# Designing a nanobody against YjbR

The target is YjbR, a protein from Actinomycetes; the sequence used here may represent just one domain.

Target sequence: MSATGDDVRAYALSLAETSEQFAWGMPIFRVAGKLFLTLPENETSMAVRCPAVDRDELVVAEPEKFWIAAHEANNPWVRVRLAALDDRDELEAIVLDSWRQAAPRHLLDDAE

Starting nanobody: EVQLVESGGGLVQAGGSLRLSCVASGILVEFYVMAWYRQPPGNERDWVATIYKDLTAYADSVKGRFTVSRDNAKNTLYLQMNSLEPEDTATYYCWDNENNIWGQGTLVTVSS

A model of the two together, with the target as the first chain:
């Protein structure tokens, strides 16, 4: 699929306690106040939480989908080229995984 | 301005070896996810190999035959190609994952 920022926004806002605001010249998304997703590059990419070891492996294995901003190399974030994603399930899995890394424990209990 | 310049392509017989170079300017390859792609005549560009830090990954079609490496002091990326096959005939490109910058390419022709 050729995913867009609107696809990301629609799914992210469907998640519990998730809000959108504009900051740093771009849309950003928080769960219970904690940042988990941004839409940089005129919404052609998203940045999501990803442990650095896992991120480095993803980028090396699938460089068309994933990239690293050099100034974020020591932080647990990965950039995702939205147009390169295979389908909606992949998009939603990536967004949800980031949300779960930022969400408070009460949102991570079995009800998800 | 990021600039990537490939060299080392040429005509080689099947079973032979060739080493490609990619000299970078405007970035230090040590800190960037760098990749090799190739475009066979009349076909789409295909991923070949990626290098980042100590991690490497390869397309299945080249595993065991190609090795990506870099020399940080020379700011240069290498692709060592062994056991070349006619199907490896393509223009080979160096790619900067973060900046989405391509070199101009170097042609490799493998004769049977």

The site on the target runs from a helical stretch (Arg55 to Ala61), through a loop (Pro63, Glu64) and a strand (Phe66 to Ile68), into another loop (Ala69, Ala70, Ala73). Arg81 joins it from a separate strand.

All structures and binding effects here are predicted by computation, not measured. Each step edits the parent, the best design so far. Numbering is sequential along each chain rather than by an antibody scheme, and CDR1 to CDR3 are the nanobody's binding loops.

## Step 1: N100A

Problem: What does N100A, which removes an amide from CDR3, do?

Solution: Predicted binding is essentially unchanged. Asn100 only grazes the target's Arg81, as does alanine, so the amide seems to contribute little. The parent stays.

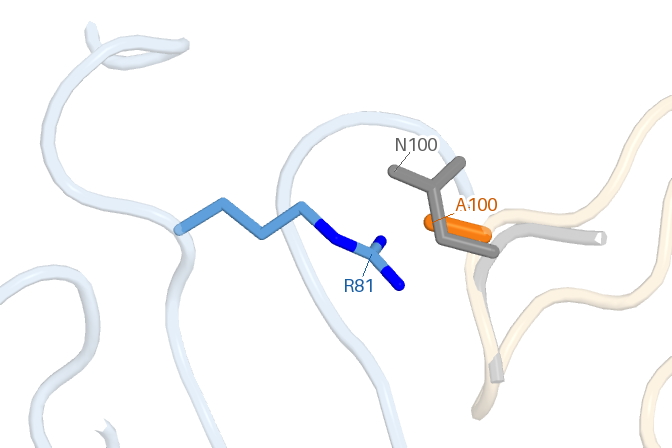
N100A beside target Arg81, with the old side chain gray, the new one orange and target residues blue. These views use one predicted model apiece and draw its polar contacts as dashes; the text counts only contacts that most of the models share.

## Step 2: N100E

Problem: How does N100E, an acid at the same position, fare?

Solution: It is predicted to boost binding. Where asparagine made a glancing contact, glutamate rests against the target's Arg81 and forms a salt bridge, probably helped by its extra reach and opposite charge. This design becomes the parent.

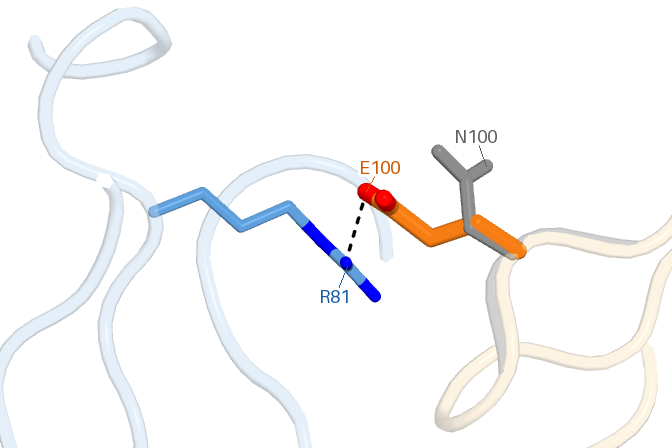
N100E beside target Arg81.

## Step 3: T56F

Problem: What comes of T56F, which adds an aromatic ring to CDR2?

Solution: The edit is predicted to be neutral and is not kept. Threonine and phenylalanine both merely brush the target's Val60, so the ring apparently finds little to cover.

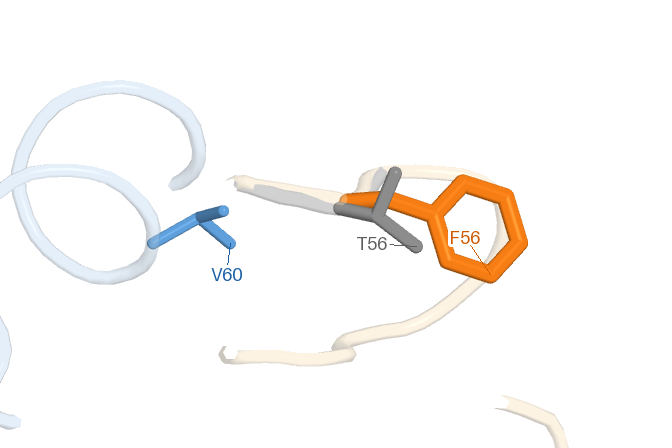
T56F near target Val60.

## Step 4: L55R

Problem: How does L55R, a positive charge in CDR2, compare?

Solution: It is a predicted loss. Leu55 lies against the target's Asp56, Glu57 and Val60. Arginine still meets Asp56 and Val60 and forms a salt bridge with Glu57, but that pairing apparently cannot replace leucine's nonpolar fit.

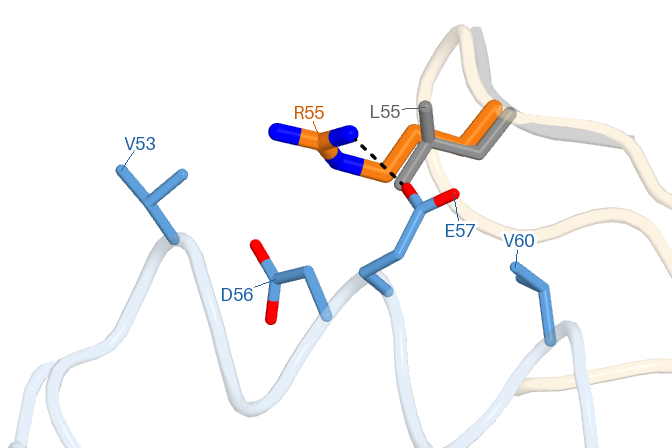
L55R with target Asp56, Glu57 and Val60.

## Step 5: L55Y

Problem: What happens when L55Y puts a phenol ring there?

Solution: Binding is predicted to diminish sharply. Tyrosine touches the target's Asp56, Glu57 and Val60 just as leucine does, so the contacts alone do not explain the drop.

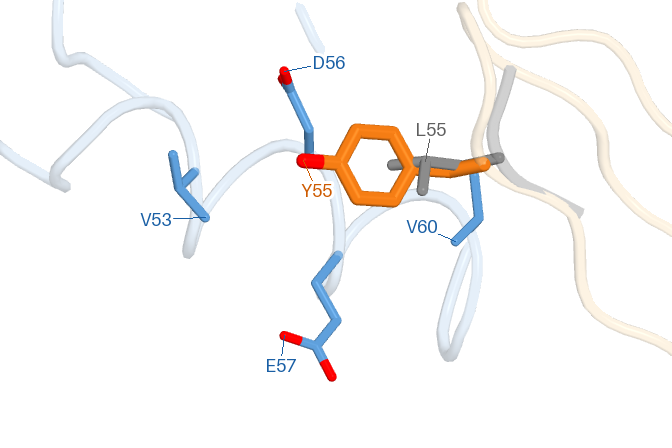
L55Y with target Asp56, Glu57 and Val60.

## Step 6: V33I

Problem: What is the effect of V33I, one extra carbon in CDR1?

Solution: The variant is a much poorer predicted binder. Isoleucine keeps valine's contact with the target's Val59 and adds Ile68, while the binder's Tyr52 now also reaches Val59. These gains do not account for the loss, though crowding might.

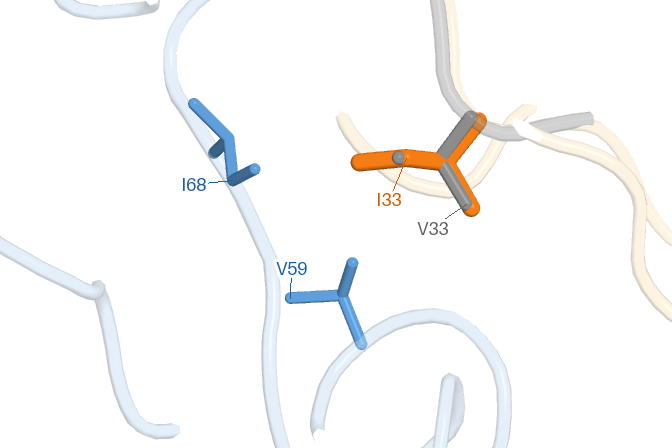
V33I with target Val59 and Ile68.

## Step 7: V33M

Problem: How does the longer, more flexible side chain of V33M fare?

Solution: It is expected to hurt binding badly. Valine sits against the target's Val59, but methionine yields no reliable model of the complex. Together with isoleucine, this suggests little room beyond valine's size.

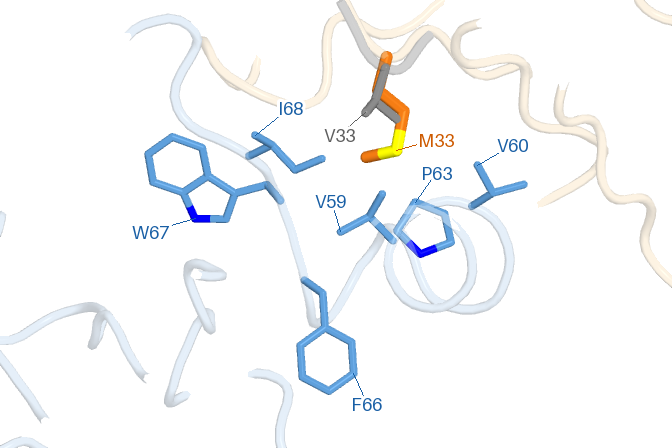
V33M with target Val59, Val60, Pro63 and Phe66 to Ile68.

## Step 8: L55A

Problem: What does trimming a CDR2 side chain with L55A do?

Solution: The result is a large predicted loss. Alanine retains the target's Val60 but gives up Asp56 and Glu57, probably because it is too short to cover the helix as leucine does.

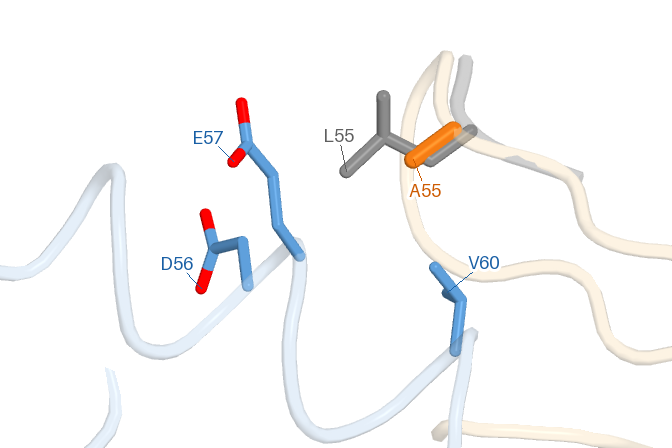
L55A with target Asp56, Glu57 and Val60.

## Step 9: K53Y

Problem: What follows when K53Y trades a CDR2 charge for a ring?

Solution: Predicted binding diminishes greatly. Lys53 forms a salt bridge with the target's Asp56, despite lying near the similarly charged target Arg55. Tyrosine makes no lasting contact, suggesting that the bridge outweighs the repulsion.

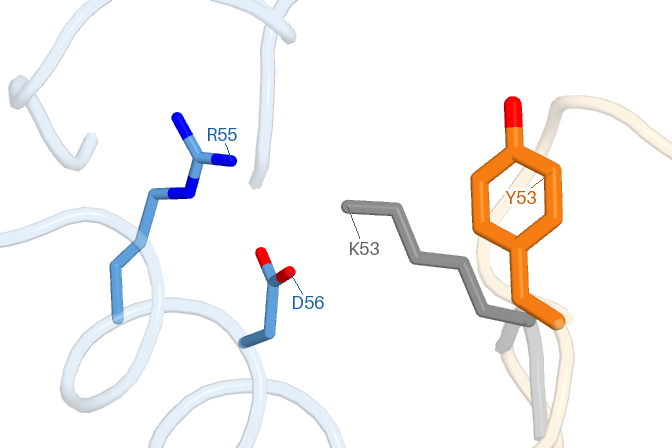
K53Y with target Arg55 and Asp56.

## Step 10: E98P

Problem: How does E98P, a rigid residue in CDR3, compare?

Solution: Predicted binding holds about level, and the parent stays. Glu98 lies against the target's Trp67 and Ala69 and hydrogen-bonds to the backbone of Ala70. Proline keeps only Trp67; either the other contacts matter little or a stiffer loop compensates.

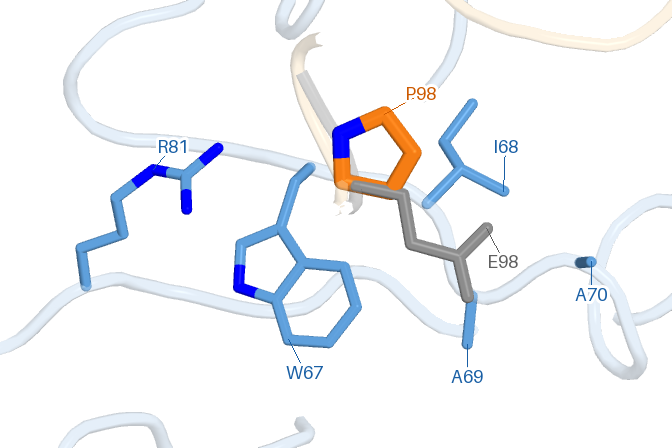
E98P with target Trp67 to Ala70 and Arg81.

## Step 11: T50E

Problem: What does T50E, which brings an acid into CDR2, do?

Solution: It is expected to hurt binding severely. Thr50 nestles against the target's Val60 and Pro63 and hydrogen-bonds to the Val60 backbone. With glutamate, the model finds no convincing placement. A longer side chain lacking threonine's hydroxyl probably cannot reproduce that close fit.

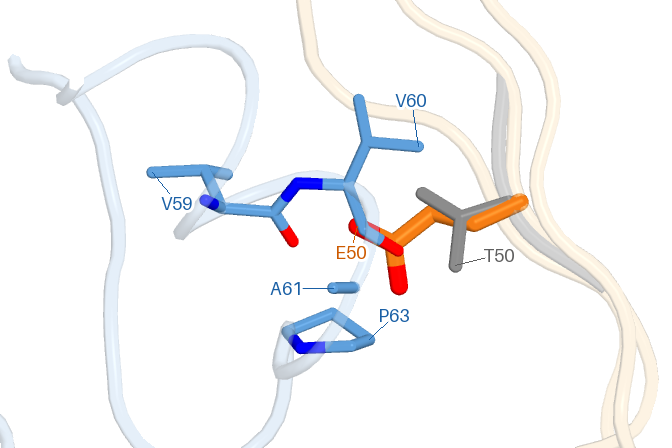
T50E, overlaid on the parent's pose, with target Val59 to Ala61 and Pro63.

## Step 12: F31Y

Problem: What is the effect of F31Y, an added hydroxyl in CDR1?

Solution: This is a predicted gain, and the design becomes the parent. Phe31 has no persistent target contact, and tyrosine only skims the target's Ala70. So faint a contact hardly explains the gain; a more polar ring may simply suit this peripheral position.

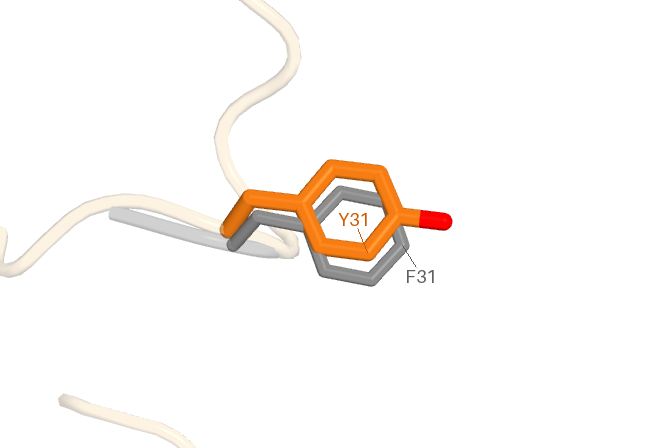
F31Y, with no target residue close enough to be drawn.

## Step 13: Y52F

Problem: What happens when Y52F removes a hydroxyl from CDR2?

Solution: The variant is a poorer predicted binder. Tyr52 rests on the target's Asp56 and Ile68, and phenylalanine keeps both while adding Val60. The hydroxyl seems to matter, although no hydrogen bond to the target shows why.

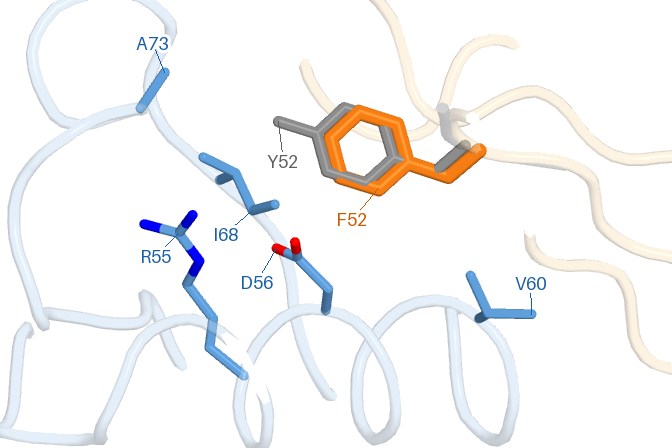
Y52F with target Asp56, Val60 and Ile68.

## Step 14: Y52H

Problem: How does the smaller, polar ring of Y52H fare?

Solution: Binding is predicted to diminish steeply. Histidine keeps tyrosine's contacts, adds the target's Val59 and Val60, and hydrogen-bonds to its Asp56. Elsewhere, the binder's Lys53 settles against Asp56, and its Glu98 gains packing with target Ala70 while its Tyr32 loses it. The reshuffling may signal a less suitable fit, despite the added contacts.

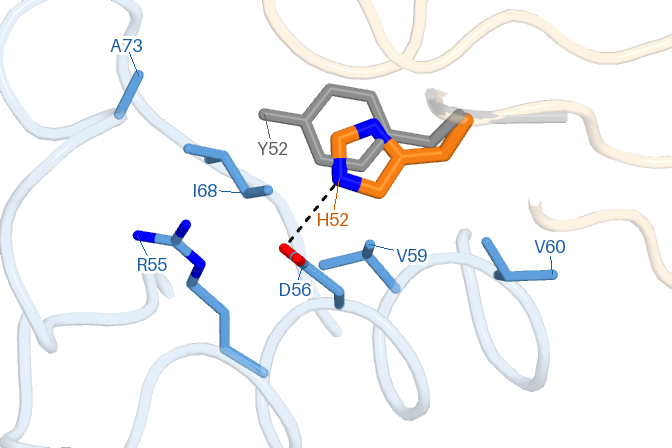
Y52H with target Asp56, Val59, Val60 and Ile68.

## Step 15: T50Y

Problem: What comes of T50Y, which places a hydroxyl on a bulky ring?

Solution: It brings a large predicted loss. Threonine's fit against the target's Val60 and Pro63 gives way to an uncertain complex. As with glutamate, the side chain is probably too long for a position so near the target's backbone.

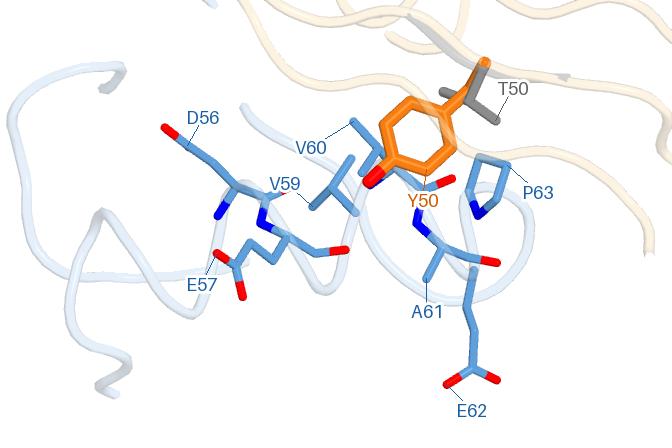
T50Y, overlaid on the parent's pose, with target Asp56, Glu57 and Val59 to Pro63.

## Step 16: Y52E

Problem: How does Y52E, an acid in place of a ring, compare?

Solution: It is expected to hurt binding greatly, and no dependable pose emerges. Glutamate removes the ring that covers the target's Ile68 and would put negative charge near its Asp56; both changes plausibly contribute.

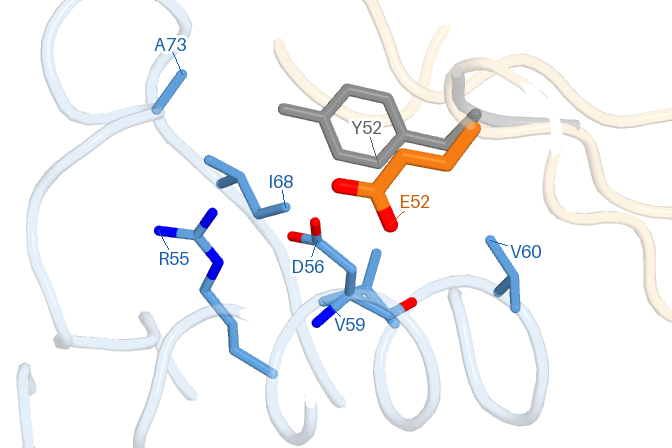
Y52E, overlaid on the parent's pose, with target Asp56, Val60 and Ile68.

## Step 17: L55F

Problem: What does the nonpolar ring of L55F do in CDR2?

Solution: It is predicted to diminish binding, though less than tyrosine does there. Phenylalanine preserves leucine's contacts with the target's Asp56, Glu57 and Val60. Across all the replacements, leucine's size and branched shape seem to suit this helix best.

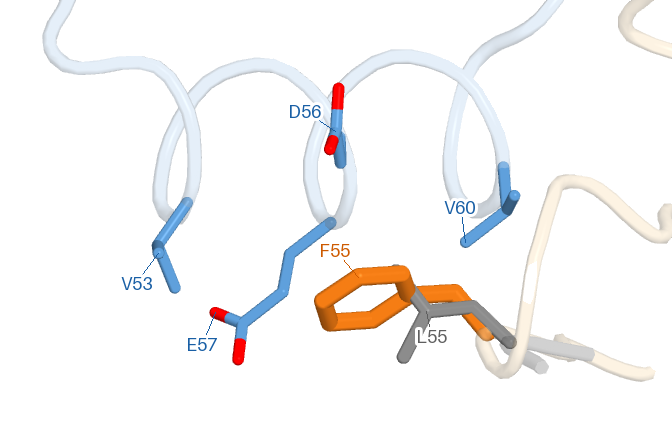
L55F with target Asp56, Glu57 and Val60.

## The resulting design

The best design carries N100E and F31Y. It is a much better predicted binder than the starting nanobody, and its interface is modelled with confidence.

Final sequence: EVQLVESGGGLVQAGGSLRLSCVASGILVEYYVMAWYRQPPGNERDWVATIYKDLTAYADSVKGRFTVSRDNAKNTLYLQMNSLEPEDTATYYCWDNENEIWGQGTLVTVSS

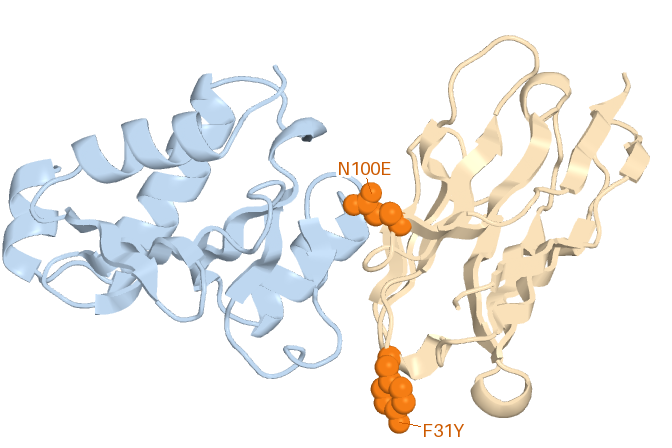
The whole final complex, with the target pale blue, the binder pale orange and the side chains of N100E and F31Y as orange spheres.

## What this target wants from a binder

Along the target's helix, the predictions favor closely fitted binder side chains: compact Val33 against Val59, small, hydrogen-bonding Thr50 at Val60, aromatic Tyr52 across Asp56 and Ile68, and branched Leu55 over Asp56, Glu57 and Val60.

They also favor complementary charges, with the binder's Lys53 meeting Asp56 and its Glu100 meeting Arg81. At the edge, tyrosine is preferred to phenylalanine at binder position 31, while positions 56 and 98 tolerate the replacements tried.

Other modelled contacts go untested by edits. These include the binder's Tyr37 with target Glu64, its Trp47 and Trp95 with target Pro63, and its Asn97 hydrogen-bonding to the target backbone at Pro63 and Phe66.

The predictions argue against enlarging binder positions 33 or 50, removing the charge at 53, or replacing Tyr52 or Leu55. At these closely fitted positions, even an extra contact, hydrogen bond or salt bridge can come with poorer predicted binding.